Designing a minibinder against a Streptomyces Uma2 family endonuclease

Target sequence: MVEPWSKGYYLRAMRSLRAQLEPHVPTGTIVDSSPYLFTFPDQERAFGPDVFVASEKAFDTEARYTDGEALVLVAELSSATTRNVDWSDKLLVYAKAGVAVYLLLDMQAQAVSVFSDPAPEGYRTRKTCQFGKTLHLPPPFDFELGTTAFDKPSKNEG

Starting binder sequence: SDDGKFVVTAGNQLFEMENPEELVAFLRENPDAVGPASDRKLQELKDWAARNDYRLTADPPQRSKKGHAVYVLDASHVRRVAR

Modelled complex:
């Protein structure tokens, strides 16, 4: 069954992530979270990642999709319904395509993992921290990502 | 999968379709879904469509450096043929 819409705090997390990435993206790339499809012909897949950093020139097209090789970073906000694919199928596909950084926000476990050093067998490096701590994003980004904004909303008055 | 199965993307979810009939039904019911297909699977879909009163169309494929092609299929690419 296709799930309808993301929860509101997922949007807050995506906004925080984009804002933190923006000053650190490589020249000639953009960060965005608008729905757009990236293709992976070698793996026979096509995905619309939650947040991406990709070559800006890849969007100079009338097509509704572009080559996933344009991706430098992908972030997925993993829900209960998408958790298995975010940790398995997508992770392997992005690594095989050479996406430099895969950032997995596990919204259920409230932890974030960064995968890097892509190879045909998968990413060779993984680091994880709980939401609320900082996480170093590796080259080409090379900065400390704050993760406090990724927490579930408090039921207390704020 | 290369076992004659199709992996469909709908939003952030992936769905595995066992055969062309399941794929076509899913795409027609889910207009925002896409089903990437190789050259071989596209031909299988065309053969199935001809036997089952569907017309299958496709946009030009995306190709890797290795020459592997993927066709991105959605609801607009499958149409029931009026008899």
């Amino acid at each position: 069954m296709v799930e309808p819409w993301s929860k509101g705090y997922y949007l807050r997390a995506m906004r925080s992530l984009r804002a933190q990435l923006e000053p650190h993206v490589p020249t000639g790339t953009i960060v965005d979270s608008s729905p757009y499809l990236f293709t992976f012909p070698d793996q026979e897949r096509a995905f619309g990642p939650d947040v991406f950093v990709a070559s800006e020139k890849a969007f100079d097209t009338e097509a509704r999709y572009t080559d996933g090789e344009a991706l430098v970073l992908v972030a997925e906000l993993s829900s209960a319904t998408t958790r298995n694919v975010d940790w398995s199928d997508k992770l392997l596909v992005y690594a095989k395509a050479g996406v430099a950084v895969y950032l997995l926000l596990d919204m259920q476990a409230q932890a974030v993992s960064v995968f890097s050093d892509p190879a045909p067998e998968g990413y060779r490096t993984r680091k994880t921290c709980q939401f609320g701590k900082t996480l170093h994003l590796p080259p080409p980004f090379d900065f400390e990502l704050g993760t406090t904004a990724f927490d579930k909303p408090s039921k207390n008055e704020g | 999968s290369d076992d004659g199965k199709f992996v469909v993307t709908a939003g952030n979810q992936l769905f595995e379709m066992e055969n062309p009939e399941e794929l076509v039904a899913f795409l027609r019911e889910n207009p925002d879904a896409v089903g990437p297909a190789s050259d071989r699977k596209l031909q299988e879909l065309k053969d199935w469509a001809a036997r089952n009163d569907y017309r299958l169309t496709a946009d030009p494929p995306q190709r890797s450096k290795k020459g592997h092609a993927v066709y991105v299929l959605d609801a607009s690419h499958v149409r029931r043929v009026a008899r």

All structures here are predicted, and each outcome is a computed assessment of the interface rather than a measurement.

Step 1. What do V7A, H68R and V70L, all in binder strands, do to the starting design? Result: The modelled interface is about as good as before, and the start is kept. A7 still rests against target R45. R68 replaces histidine's hydrogen bond to target D42 with a salt bridge, and the longer L70 reaches target T39 as well as P41 and E44. These added contacts bring no net benefit.

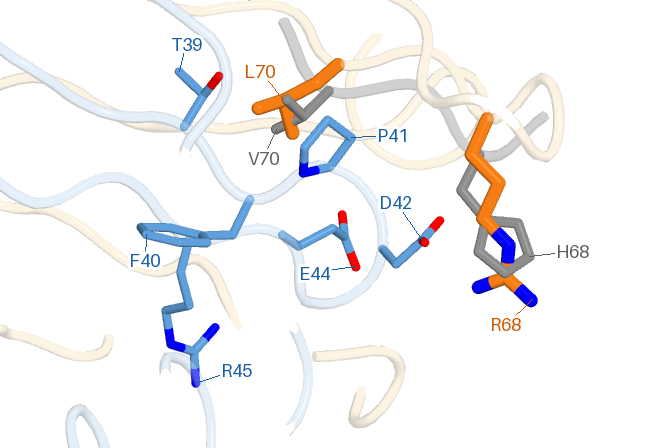
V70L and H68R near target T39, P41, D42 and E44, with old side chains gray, new ones orange and target residues blue. Here and below, any dashes link polar atoms that lie close in one sampled model; the description keeps to bonds found in a majority of the models.

Step 2. How does the binder fare with F26L in its first helix, D59S in a loop and V72A in strand 6? Result: It is far less likely to bind, by the model, and has no reliable placement. F26 and D59 only graze the target in the starting design, while V72 lies against target Y65. Shrinking that valine may remove useful nonpolar contact, though the other edits could disturb the fold.

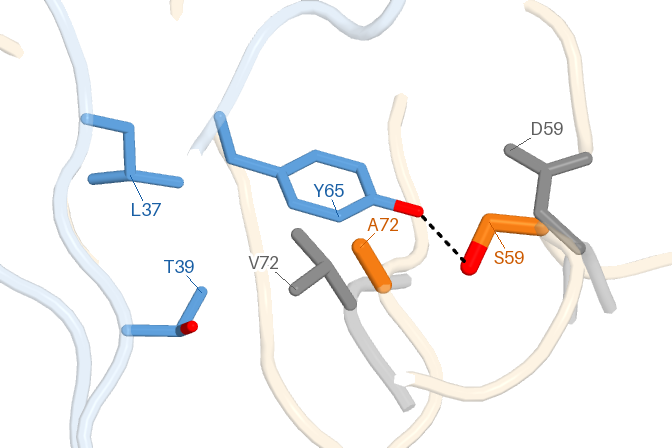
V72A and D59S beside target L37, T39 and Y65.

Step 3. What follows from V7I and F15W in the first two strands, with K41Q in helix 2? Result: The modelled interface deteriorates sharply. I7 keeps its contact with target R45, but the bulkier W15 touches only target M1, where phenylalanine also reaches V2. Neutral Q41 cannot make lysine's salt bridge to target E44, and binder S38 and V70 also lose contacts with that glutamate. Loosening around E44 is a plausible cause.

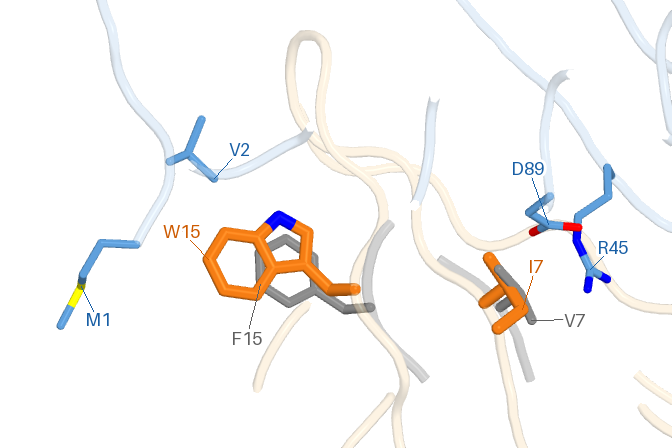
F15W and V7I with target M1, V2, R45 and D89.

Step 4. Does it matter if S1D and E18K, both in loops, accompany V70L? Result: The score is essentially level, so the start remains the best design so far. Neither new charge has a lasting partner on the target. L70 again adds contact with target T39, while binder Q62 switches from leaning on T39 to hydrogen bonding with it. Leucine seems tolerated, with no clear advantage.

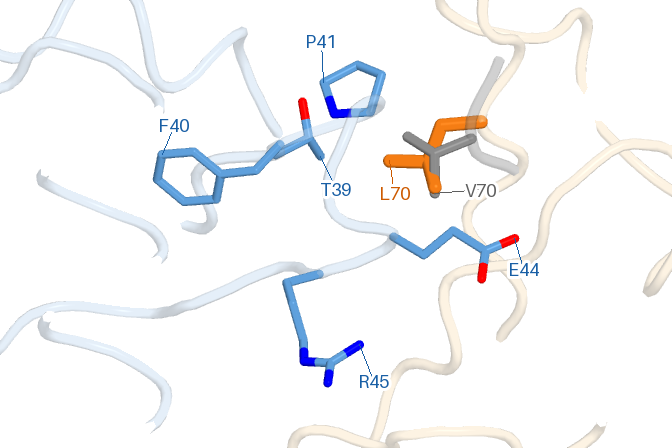
V70L among target T39, F40, P41, E44 and R45.

Step 5. What happens with V34S and P36E in strand 3 and S64F in strand 5? Result: This variant is far inferior by the score, and the model cannot place it with confidence. The original V34 meets target L37, P36 lies across target E44, R45 and A46, and S64 hydrogen bonds to target D42. Serine offers leucine less nonpolar surface, glutamate may be repelled by E44, and phenylalanine lacks the hydroxyl for D42. Any of these could contribute.

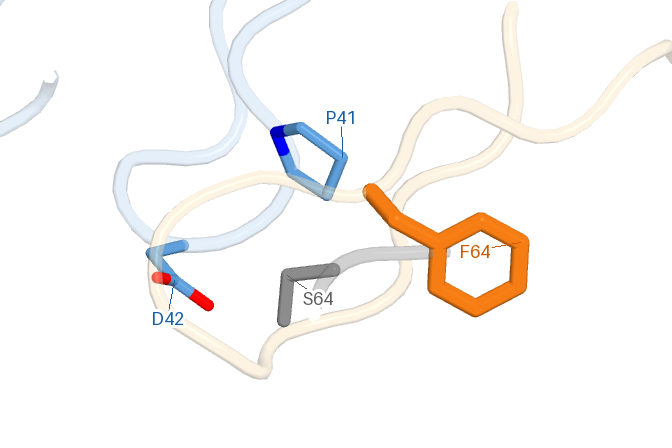
S64F near target P41 and D42, with the variant laid onto the earlier design's pose.

Step 6. What is the effect of the strand edits Q13K, P36H and A69I? Result: Binding becomes much less likely, by the model, which settles on no dependable pose. The starting Q13 hydrogen bonds to the backbone of target M1 and E3, an arrangement lysine may not reproduce. Histidine may be too large for proline's place against target E44 to A46. A69 only brushes target P41, so its part is unclear.

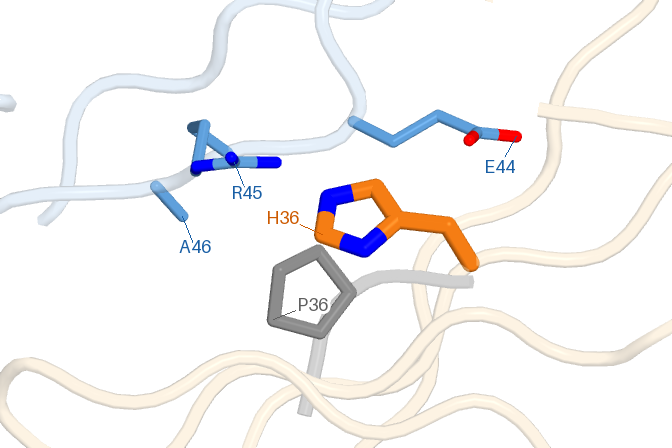
P36H next to target E44, R45 and A46.

Step 7. How do T9L, N12F and L14I, in the first two strands and their connecting loop, affect the design? Result: The modelled interface deteriorates greatly, leaving the binder's position uncertain. Originally, T9 hydrogen bonds to the backbone of target A46 and N12 to target D50, and neither nonpolar replacement side chain can do so. Isoleucine also branches differently from L14, which nestles among target F47, V85 and D89. Lost polar pairing is a reasonable suspect.

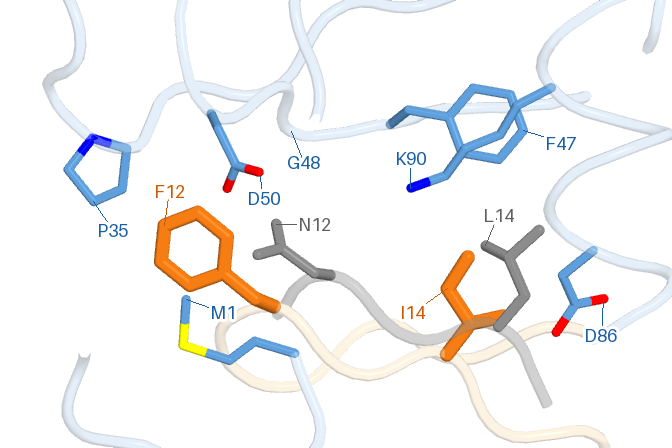
N12F and L14I near target F47, D50, D86 and K90.

Step 8. What comes of P36A in strand 3, S38N in the following loop and H68N in strand 6? Result: By the score, the design is markedly inferior. The asparagines make hydrogen bonds, N38 to target E44 and N68 to target D42. However, A36 touches only target R45, giving up E44 and A46, and binder K41 loses its salt bridge to E44. The new hydrogen bonds apparently cannot make up for a looser fit here.

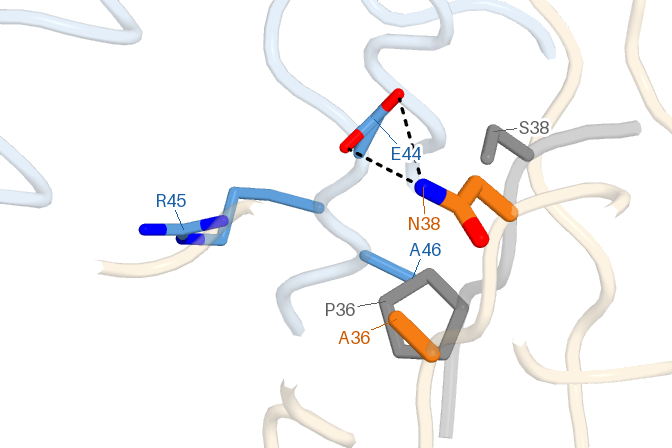
P36A and S38N alongside target E44, R45 and A46.

Step 9. What does the loop edit N12K do together with the strand edits R63V and V70L? Result: The modelled interface improves, and all three edits are carried forward. Where asparagine hydrogen bonds to target D50, K12 forms salt bridges with both D50 and E76, hydrogen bonds to the L77 backbone and touches T82. Its own backbone still bonds to target K90, despite the nearby like charge. V63 makes no lasting contact, and L70 adds target T39 as before. A long cation suits this acidic site, making K12 the likeliest contributor, though it is not tested alone.

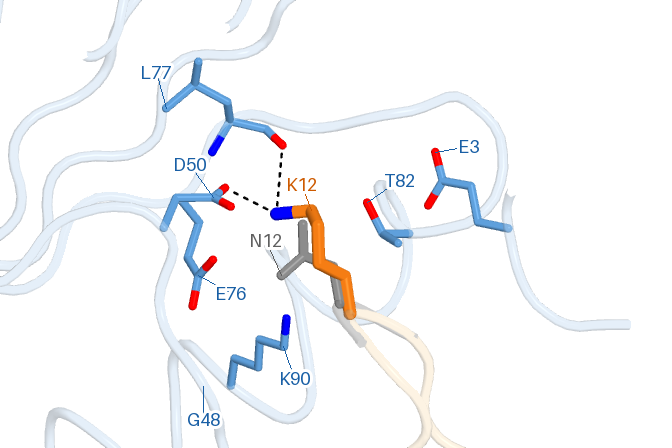
N12K among target D50, E76, L77, T82 and K90.

Step 10. How do P36A, A37V and H68R, all in strands, compare with the best design so far? Result: The variant is less likely to bind, by the model. A36 again keeps only target R45, and V37 loses alanine's faint contact with target E44. R68 touches target D42 without a salt bridge this time, and binder K65 loses its pairing with target E69. The echo of step 8 suggests that alanine covers too little surface at position 36.

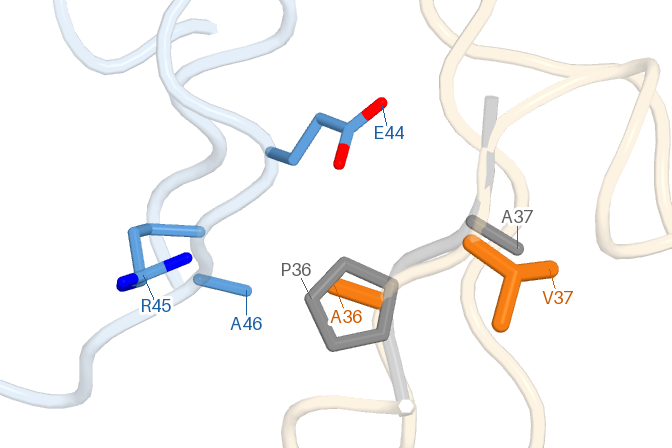
P36A and A37V facing target E44, R45 and A46.

Step 11. What changes with V7A and E16L in the first two strands and R51A in helix 2? Result: The design is superior by the score and becomes the best design so far. A7 retains contact with target R45, L16 just brushes it, and position 51 stays clear of the target. The main gains are indirect: binder D2 forms a salt bridge with R45, binder L14 also reaches that arginine, and binder Q62 hydrogen bonds to target D67 while leaving Y65. The edits may together let R45 settle better, since V7A brings no gain in the step 1 combination.

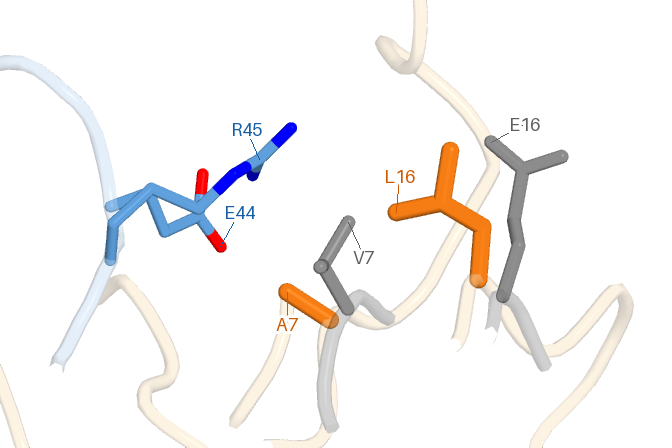
V7A and E16L near target E44 and R45.

Step 12. What about Q13A in strand 2, with L70A and V72P in strand 6? Result: The modelled interface deteriorates substantially. A13 loses glutamine's hydrogen bond to the backbone of target M1, and A70 keeps target P41 but no longer reaches T39. P72 still meets target Y65, although proline lacks the backbone NH used in strand pairing. Binder K65 also loses its salt bridge to target E69. Shorter side chains and a disturbed strand could both matter.

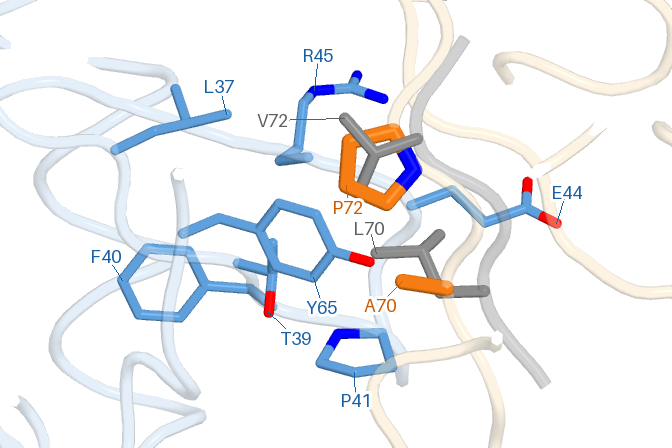
L70A and V72P with target L37, T39, P41 and Y65.

Step 13. How does the design respond to T9W in strand 1 plus P36V and A37K in strand 3? Result: The model finds it far less likely to bind and gives no trustworthy pose. Tryptophan replaces the small threonine bonded to the backbone of target A46, while valine replaces the proline lying against that same stretch. Crowding there is plausible. A37 has no lasting target contact to lose.

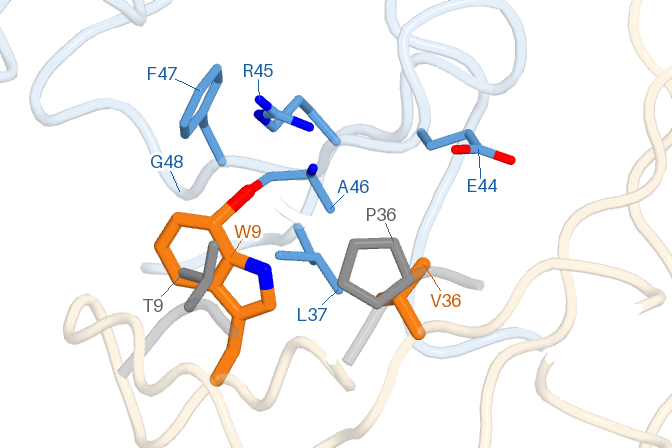
T9W and P36V near target E44, R45, A46 and F47.

Step 14. What do the loop edit D2E and the strand edits Q13E and V72Y bring? Result: The score marks this variant as greatly inferior. E2 keeps the negative charge but loses the salt bridge to target R45. E13 lacks the amide that can donate a hydrogen bond to the backbone of target M1, and it may be repelled by target E3. Y72 reaches target T39 as well as Y65, evidently without offsetting the losses.

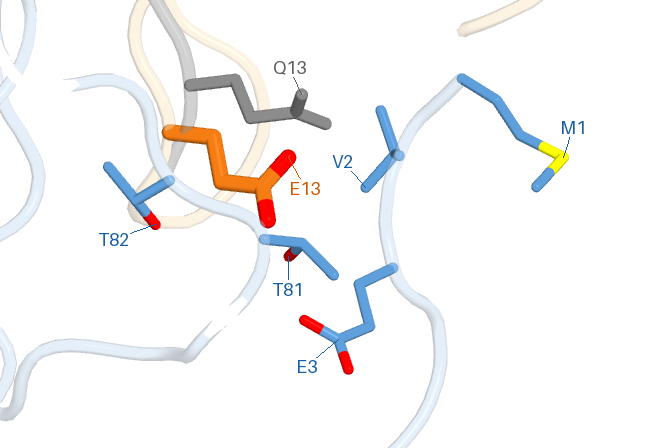
Q13E beside target M1, V2 and E3.

Step 15. Where does the loop edit D2N, with the strand edits V34I and S64F, leave the design? Result: The modelled interface deteriorates by a wide margin. Uncharged N2 loses the salt bridge to target R45, while I34 preserves contact with target L37. F64 lies against target P41 and D67 but forfeits serine's hydrogen bond to D42, and binder Q62 loses its hold on D67. The ring may displace Q62, trading polar bonds for a poorer match to this acidic surface.

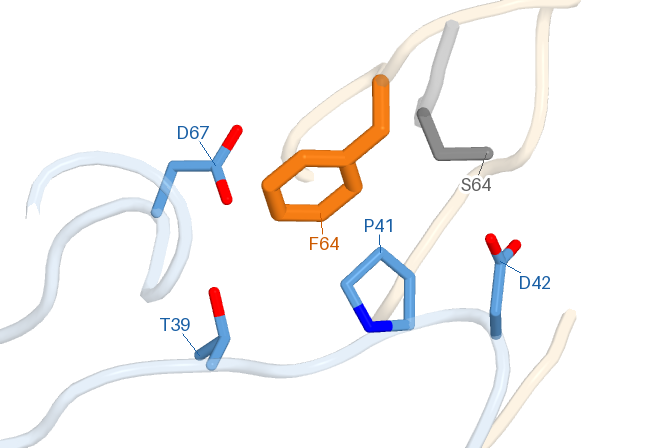
S64F among target T39, P41, D42 and D67.

The best design overall comes from step 11. It carries V7A, N12K, E16L, R51A, R63V and V70L, is superior to the start by the score, and has a confidently predicted interface.

Final binder sequence: SDDGKFAVTAGKQLFLMENPEELVAFLRENPDAVGPASDRKLQELKDWAAANDYRLTADPPQVSKKGHALYVLDASHVRRVAR

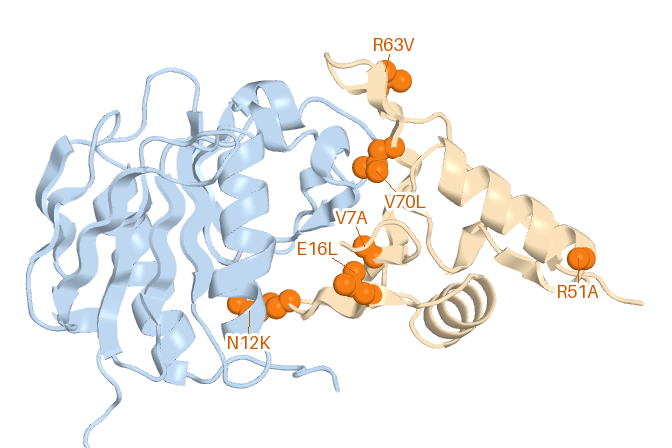
The whole final complex, with the target pale blue, the binder pale orange and side chains that differ from the start as orange spheres.

For this target, the predictions favor well-placed opposite charges: binder K12 at target D50 and E76, binder K41 at target E44, binder K65 at target E69, and binder D2 at target R45. They also favor hydrogen-bonding side chains, with binder T9 and Q13 meeting the target backbone at A46 and M1, binder S64 and H68 meeting target D42, and binder Q62 meeting target T39 and D67.

The favored nonpolar contacts come from modest side chains: binder P36 across target E44 to A46, binder L14 by target F47 and V85, binder V34 at target L37, binder L70 at target T39 and P41, and binder V72 at target Y65. Alanine suffices at binder position 7.

The predictions argue against replacing binder P36, Q13 or D2, putting bulky nonpolar groups at binder positions 9, 12 or 64, and shrinking positions 70 or 72. Because every step combines edits, these preferences are inferences from groups of changes.